# Substitutions in a minibinder against a rhodanese-like domain

The target was a rhodanese-like domain-containing protein from Myxococcota.

Target sequence: MRDLVHTYFHLPERLDRKTVRELKRRVRAGEVVLVDLRPAEEHAAGHPSGAIHAPADALDAHLDAIPADREVVAFCRGRFCVVAEEGTRRLREAGLSATNLGASPAHLMRFGYPAEAALRPARVTEASD

Starting minibinder sequence: QLSKEEKKIKNFLFESLFKILKKNAKKELSEKEIKEVVEKATEMFEKKGKNPKYVFSNLYYEAWKFGVSDETIDLIDEELE

Predicted starting complex, target first:
Amino acid sequence: MRDLVHTYFHLPERLDRKTVRELKRRVRAGEVVLVDLRPAEEHAAGHPSGAIHAPADALDAHLDAIPADREVVAFCRGRFCVVAEEGTRRLREAGLSATNLGASPAHLMRFGYPAEAALRPARVTEASD
Amino acid sequence: QLSKEEKKIKNFLFESLFKILKKNAKKELSEKEIKEVVEKATEMFEKKGKNPKYVFSNLYYEAWKFGVSDETIDLIDEELE
Repeated sequence: MRDLVHTYFHLPERLDRKTVRELKRRVRAGEVVLVDLRPAEEHAAGHPSGAIHAPADALDAHLDAIPADREVVAFCRGRFCVVAEEGTRRLREAGLSATNLGASPAHLMRFGYPAEAALRPARVTEASD
Repeated sequence: QLSKEEKKIKNFLFESLFKILKKNAKKELSEKEIKEVVEKATEMFEKKGKNPKYVFSNLYYEAWKFGVSDETIDLIDEELE
């Protein structure tokens, strides 16, 4: 397992609690914005407080909603998320100062990042099974 | 179609991910549901150019769809180290 994983991924380190606390401070200070690359159903079910929703499969249509004057930290589902790697590259191609968080919302919340669910204007998918 | 080596990789991924979910999600998913999650995740190997990274990427989404808690998803991520 590990040999194949190391071969196919550039494995970022897991974020520790100190790093999550610093991220939270920087977001509150307006230095960083979080961008949620996940589909609408996941975003609506819960996301880090203040994250901008820009789903990867429609990212070009959401670029105008992302502030260009600060660091962008994009996330999807965790360290092994190709969607986050590809989405971050696309954000950089659009001229944004973007990095891949390398962690899931679950990881951030486990380490004390505040969560927000479905408080945004409704683009919540009705198709849940 | 999968080569002999690619079949070995897919089977290894299936068995490894099944064990990880059984260990970490057994209170949240039945054994049948664990099998379904892992089957859907490992299907991405064939669908996405026979690259294991898409299997891992989709595993979290499938577990979430079946109702696995955020805490358990993060524990699964720890096991993939």

Every structure and every effect on binding described here came from computation, not from experiment.

Trial 1. Ser16→Ala + Leu80→Met changed two positions in the starting binder, which served as the first working design. Ser16, in helix 1, had no lasting contact with the target, while Leu80, in helix 4, rested against target Phe80. Predicted affinity stayed about that of the working design, and the pair was not kept. Ala16 also made no lasting contact, and Met80 met the same aromatic ring. The result could not distinguish two neutral substitutions from two that offset each other.

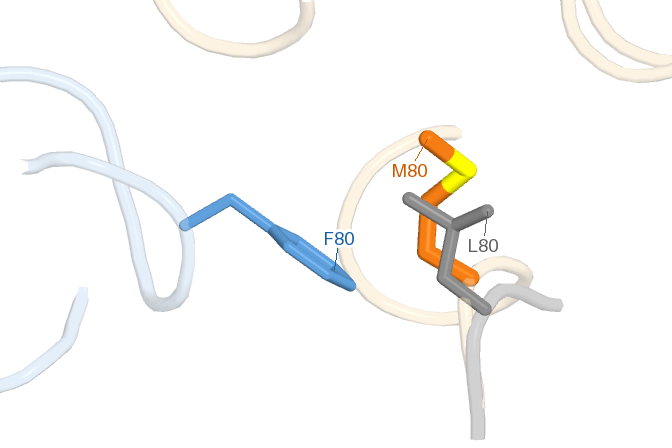
Binder Leu80→Met beside target Phe80, with the old side chain in gray, the new one in orange and target residues in blue. Throughout, dashed lines are the polar contacts of just the one model drawn; a bond that most other predictions lack is treated as absent in the text.

Trial 2. Pro52→Ala, in binder helix 3, replaced a ring that lay against target Tyr8. The prediction placed this variant level with the working design, which stayed unchanged. Ala52 made no stable contact, and the binder shifted on the target: its Phe56 reached target Leu11 and its Asp77 leaned on target Arg14, while its Asp74 lost a hydrogen bond to target His107. The new packing may have compensated for the losses.

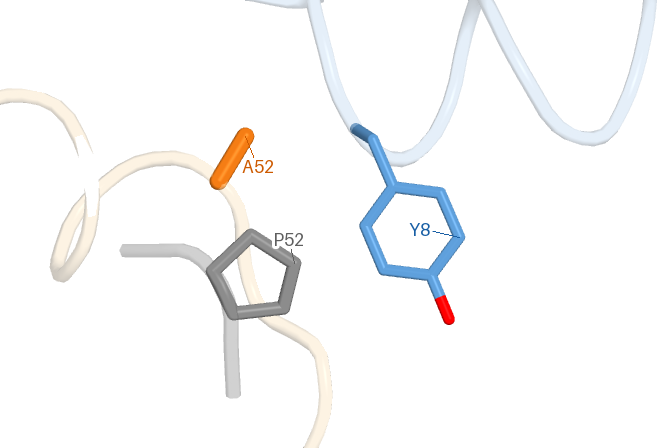
Binder Pro52→Ala beside target Tyr8.

Trial 3. Phe56→Ile + Leu80→Val altered two hydrophobic binder residues. Phe56, in helix 3, had touched target Phe9 and Phe80, and Leu80 had shared the second of those rings. Predicted binding went down, and the pair was dropped. The variant could not be placed reliably on the target, so its contacts were unknown. Both replacements were smaller and branched at the β-carbon, which might have reduced packing and helix stability, but neither could be singled out.

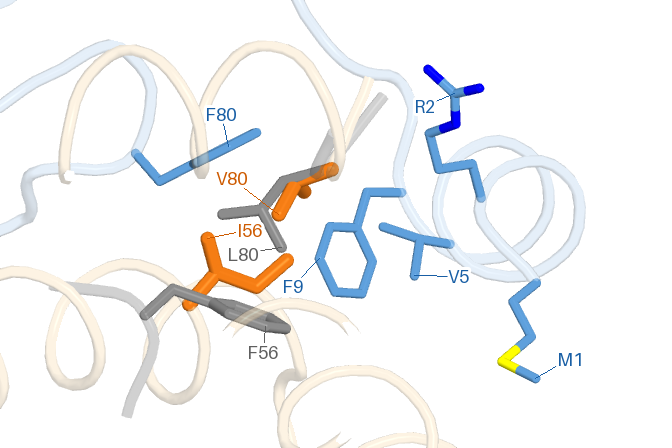
Binder Phe56→Ile + Leu80→Val with target Met1, Arg2, Val5, Phe9 and Phe80.

Trial 4. Leu80→Met was made alone, at the binder position facing target Phe80. It strengthened modelled binding and entered the working design. Met80 kept that contact, while binder Glu6 gained packing and a hydrogen bond with target Tyr8, and binder Ile9 reached target Leu4. Binder Asp77 gave up a salt bridge and a backbone hydrogen bond to target Arg79. The longer, more flexible methionine may have let helix 1 settle against the target. By implication, Ser16→Ala had offset the benefit in trial 1, although no contact at position 16 explained how.

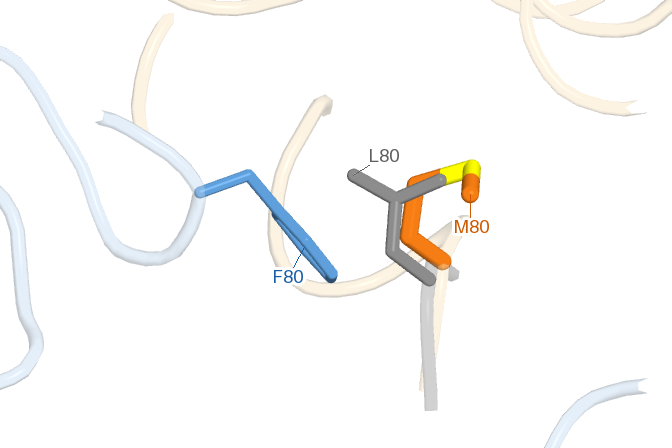
Binder Leu80→Met on its own, beside target Phe80.

Trial 5. Glu33→Lys reversed a charge in binder helix 2, where the glutamate had formed a salt bridge with target Arg123. The variant was expected to bind less avidly than the working design and was set aside. Lys33 found no regular partner, and binder Tyr60 lost its hydrogen bond to the backbone of target Phe80 and its contact with target Cys81. Exchanging attraction to an arginine for repulsion was the simplest explanation.

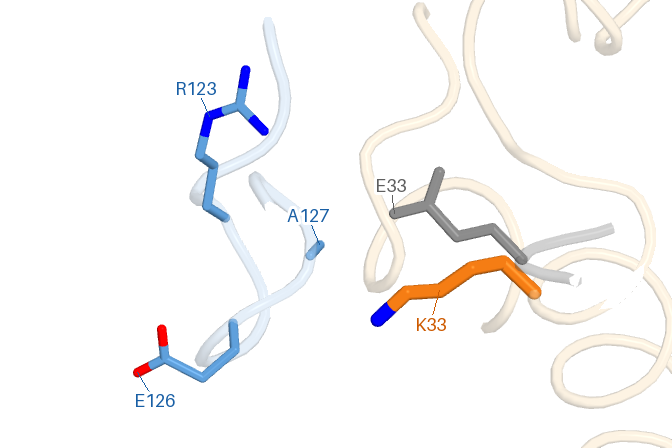
Binder Glu33→Lys with target Arg123, Glu126 and Ala127.

Trial 6. Pro52→Lys put a long, charged side chain where the binder's proline had met target Tyr8. Predicted affinity diminished relative to the working design, so proline stayed. No dependable model of the complex emerged. Since alanine had been tolerated here, the penalty probably came from the length or charge of lysine more than from removal of the ring.

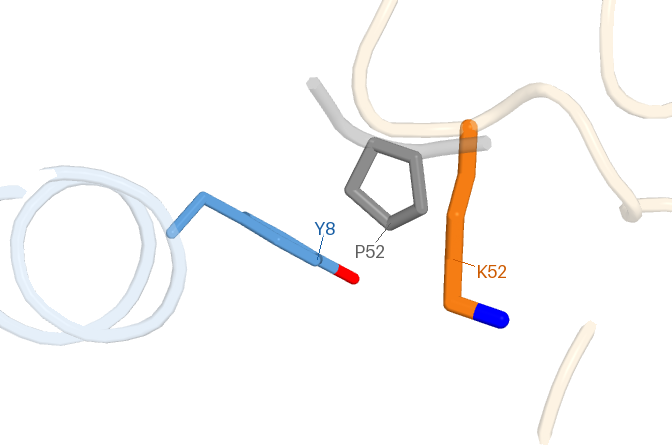
Binder Pro52→Lys beside target Tyr8.

Trial 7. Tyr60→Lys replaced an aromatic residue in binder helix 3. The tyrosine had lain against Arg77, Gly78, Phe80 and Cys81 in a target loop, hydrogen-bonding to that loop's backbone at Arg79 and Phe80. The calculation put the variant below the working design, and Tyr60 was retained. The binding geometry was too uncertain to interpret. Lysine presumably could not reproduce the flat ring and its hydroxyl, and its charge may have been unwelcome beside the loop's arginines.

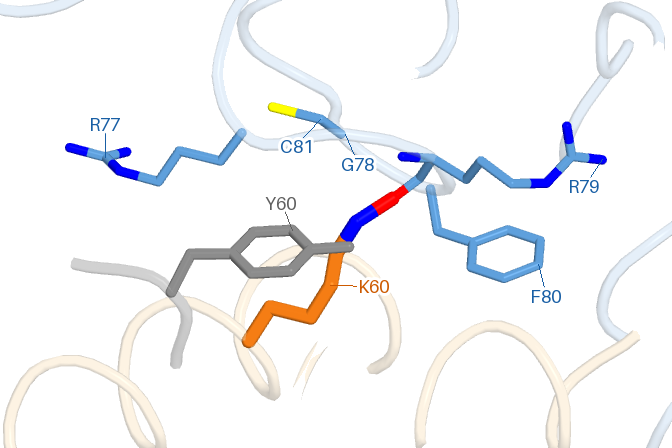
Binder Tyr60→Lys with the target loop from Arg77 to Cys81.

Trial 8. Asp77→Glu lengthened an acidic side chain in binder helix 4 that had touched target Arg79 and hydrogen-bonded to its backbone. Computed binding fell, and the substitution was discarded. Glu77 kept both interactions, added a salt bridge to target Arg14 and contacted target Gly78 and Phe80. Binder Tyr60, however, lost its contacts with target Gly78 and Cys81 and its hydrogen bond to the Phe80 backbone. The extra methylene seemed to have gained contacts at the expense of a more valuable neighbor.

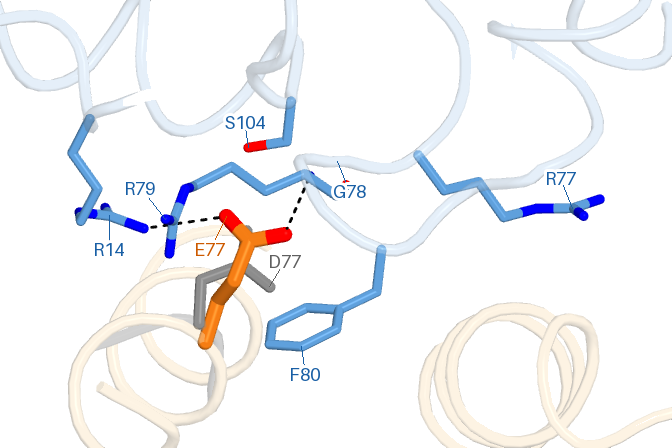
Binder Asp77→Glu with target Arg14, Ser104 and the loop from Arg77 to Phe80.

Trial 9. Ile9→Phe enlarged a residue in binder helix 1 that had contacted target Leu4 and Tyr8. The substitution strengthened predicted binding and was carried forward. The new ring touched only target Leu4, but binder Leu17 and Phe56 now reached target Met1, and binder Lys53 hydrogen-bonded to the backbone of target Tyr8. Binder Glu6 and Phe12 lost their contacts with target Tyr8 and Met1, respectively. The larger side chain probably rearranged the hydrophobic packing around the target's N-terminal helix into a better overall fit.

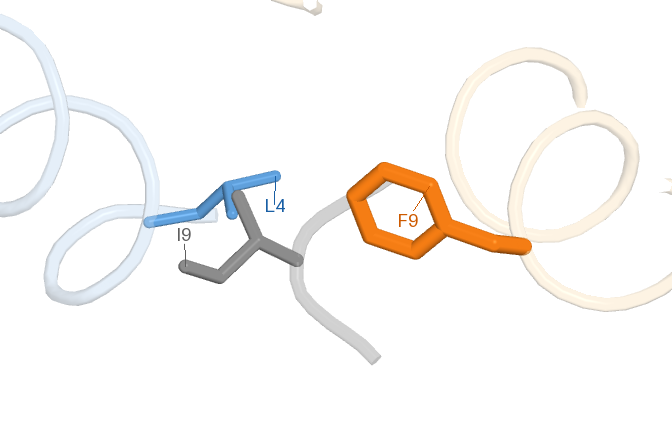
Binder Ile9→Phe beside target Leu4, with the earlier binder superimposed on the new pose.

Trial 10. Glu62→Gln removed a charge from binder helix 3, at a position with no persistent target contact. The variant was predicted to bind about as avidly as the working design and was not adopted. Gln62 was likewise unengaged, suggesting that the choice of acid or amide here mattered little to the interface.

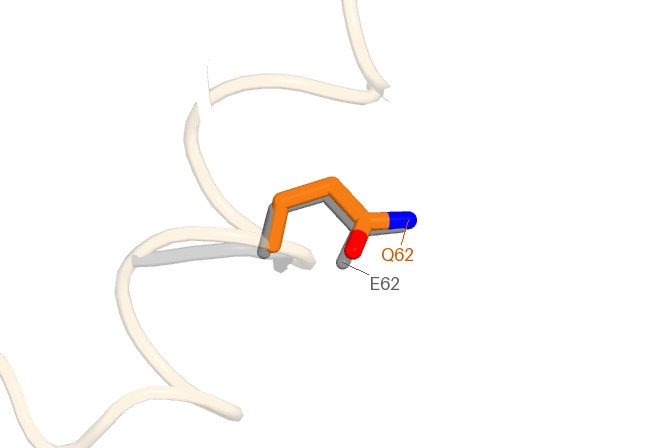
Binder Glu62→Gln, with no target residue near enough to be drawn.

Trial 11. Phe66→Met exchanged a ring for a flexible chain at another binder helix 3 position without a regular target partner. Modelled affinity was essentially retained, and the working design stood. Met66 formed a hydrogen bond through its backbone to target Arg123, binder Ser57 touched target Cys81, and binder Glu78 paired with target Arg14. These additions brought no clear benefit, perhaps because the new side chain itself supplied no packing.

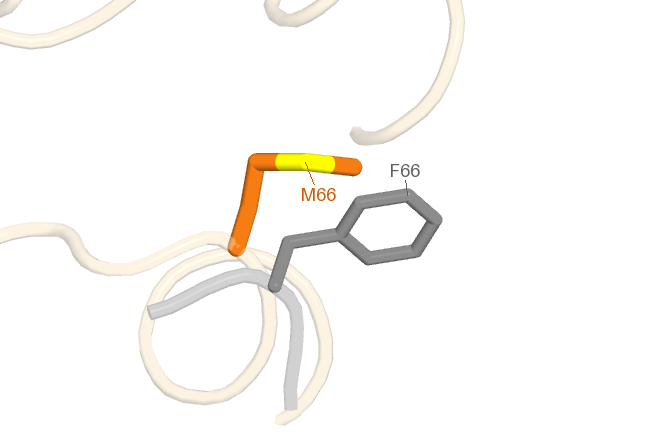
Binder Phe66→Met, with no target residue within drawing range.

Trial 12. Met80→Val shortened the binder side chain that by then lay against target Val5 and Phe80. The prediction placed it far below the working design, so methionine remained. Val80 still touched target Phe80 but no longer reached Val5, and binder Tyr60 lost its hydrogen bond to the backbone of target Arg79. Together with the earlier advantage of methionine over leucine, this suggested that the position needed reach and flexibility. Valine's poor helix propensity may have added to the cost, both here and in trial 3.

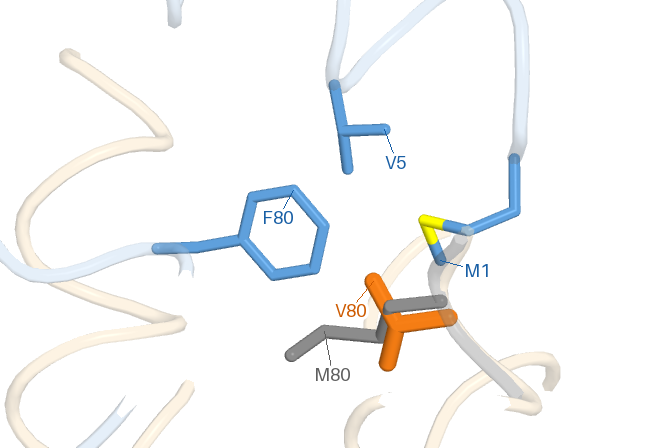
Binder Met80→Val with target Met1, Val5 and Phe80.

Trial 13. Asp74→Asn neutralized a residue in binder helix 4 that had formed salt bridges with target Arg14 and Arg110 and a hydrogen bond with target His107. Binding went down in the model, and aspartate was kept. Asn74 hydrogen-bonded to target Ser104 and to the backbone of target Ala106 and His107, but both salt bridges disappeared. Because the two side chains were nearly the same size, the negative charge was probably what suited this basic patch.

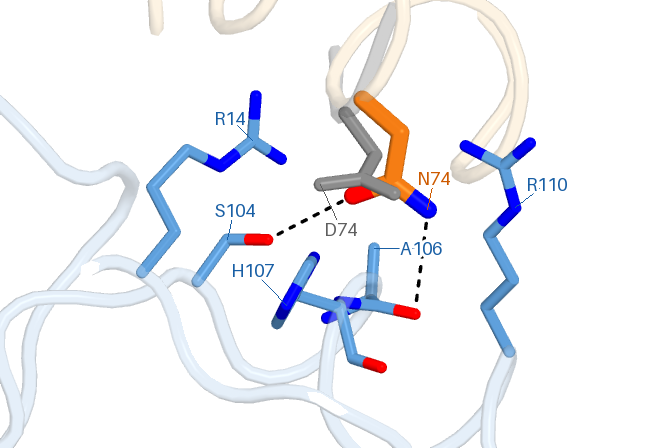
Binder Asp74→Asn with target Arg14, Ser104, Ala106, His107 and Arg110.

Trial 14. Ser30→Pro + Tyr61→Lys combined a substitution in a binder loop, where serine had no sustained target contact, with one in helix 3, where tyrosine had leaned on target Arg77. The pair greatly strengthened predicted binding, and both joined the working design. The contacts did not explain the gain: Pro30 remained unengaged and Lys61 still lay against Arg77. Proline might have stiffened the loop, and lysine might have complemented nearby target Glu41 and Glu42, though it formed no salt bridge. Neither was tested alone, so the credit could not be divided.

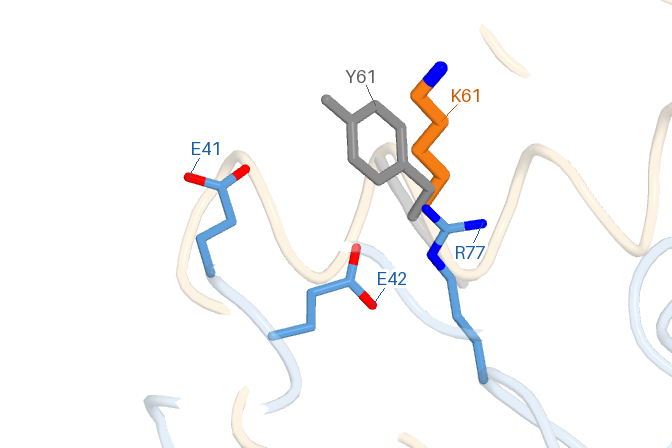
Binder Tyr61→Lys with target Glu41, Glu42 and Arg77.

Trial 15. Glu81→Trp replaced the binder's C-terminal residue, which had made a salt bridge with target Arg79 and a hydrogen bond from its own backbone to target Arg2. The variant was expected to bind less avidly than the working design and was not retained. Trp81 spread across target His6, Arg14, Arg79 and Phe80, and its backbone bonded to His6 instead of Arg2. The broader packing apparently did not repay the loss of the charge pair.

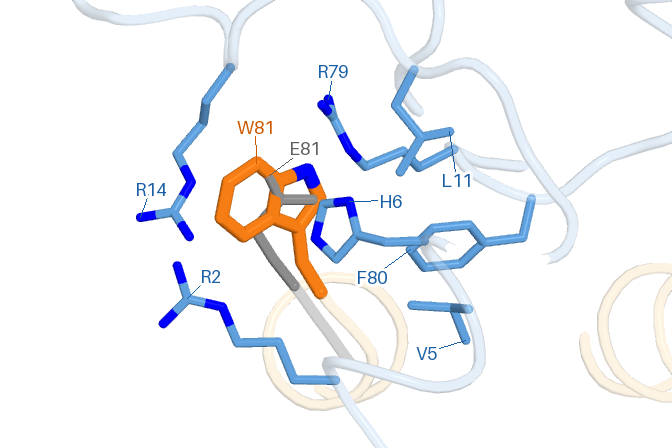
Binder Glu81→Trp with target Arg2, Val5, His6, Leu11, Arg14, Arg79 and Phe80.

Trial 16. Glu81→Leu put an aliphatic side chain in place of the same binder glutamate, the partner of target Arg2 and Arg79. Computed affinity diminished, leaving the working design as it was. Leu81 touched target Val5 but made neither polar interaction. Packing also shifted elsewhere, with binder Phe56 leaving target Leu4 for Phe80 and binder Met80 losing target Met1. As with tryptophan, hydrophobic contact seemed a poor exchange for the salt bridge.

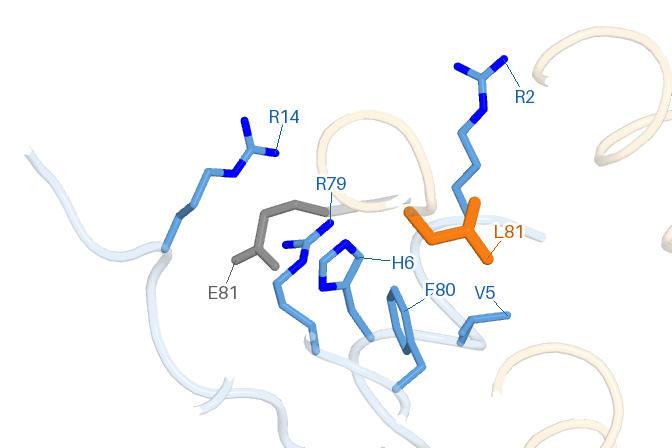
Binder Glu81→Leu with target Arg2, Val5, His6, Arg14, Arg79 and Phe80.

Trial 17. Glu81→Arg reversed the charge of the binder side chain that had paired with target Arg79. The calculation put this variant far below the working design, and glutamate stayed. Arg81 only grazed target Arg2, His6, Arg79 and Phe80, while binder Asp77 and Met80 lost their contacts with target Gly78 and Met1, respectively. Repulsion from the target's arginines probably compounded the loss of the salt bridge, which would explain a larger penalty than either neutral replacement incurred.

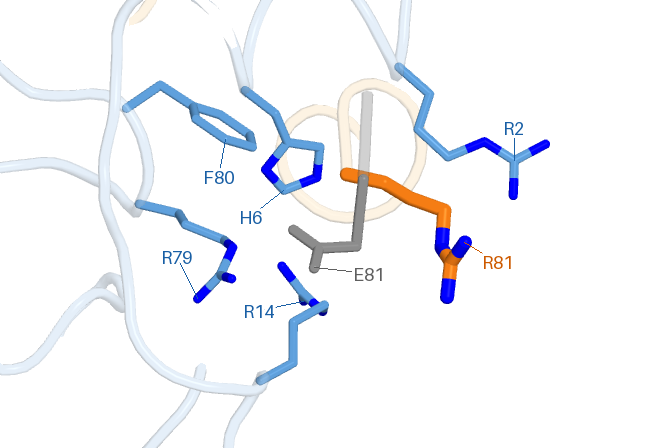
Binder Glu81→Arg with target Arg2, His6, Arg14, Arg79 and Phe80.

The best design overall was the one reached in trial 14. It carried Ile9→Phe + Ser30→Pro + Tyr61→Lys + Leu80→Met, had a confidently modelled interface and was predicted to bind far better than the starting binder.

Final sequence: QLSKEEKKFKNFLFESLFKILKKNAKKELPEKEIKEVVEKATEMFEKKGKNPKYVFSNLYKEAWKFGVSDETIDLIDEEME

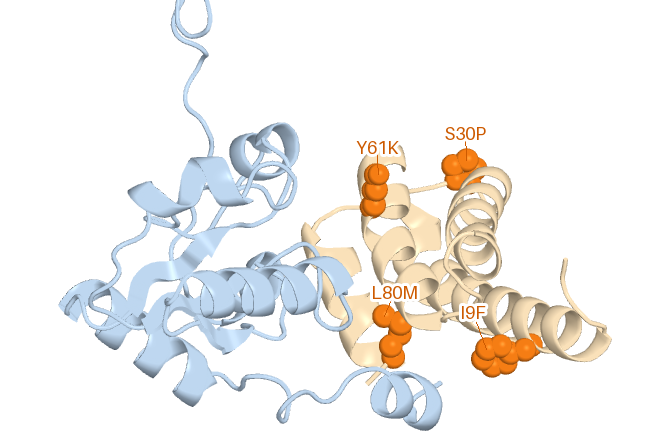
The whole final complex, with the target in pale blue, the binder in pale orange and the side chains that differ from the start as orange spheres.

The predictions favored a binder that covered the target's N-terminal helix and Phe80 with large hydrophobic side chains. Phenylalanine was preferred to isoleucine at binder position 9, and methionine to leucine or valine at position 80, with binder Leu17 and Phe56 completing that surface. They also favored binder Tyr60 lying along the target loop from Arg77 to Cys81, with a short aspartate at binder position 77 that seemed to leave it room. Proline or alanine served at binder position 52. Binder Pro30 and Lys61 were strongly favored as a pair, while the substitutions at positions 62 and 66 made little difference.

Opposite the target's arginines, the predictions favored acids: binder Asp74 for Arg14 and Arg110, binder Glu81 for Arg79, and binder Glu33 for Arg123, although that last pairing was absent from the final model. The changes to avoid were neutralizing or reversing the charges that formed these salt bridges, shortening binder position 80, lengthening position 77, and placing lysine at position 52 or 60. Added contacts did not improve predicted binding when they cost the charge at binder position 74 or 81, or loosened the hold of Tyr60 on the target loop.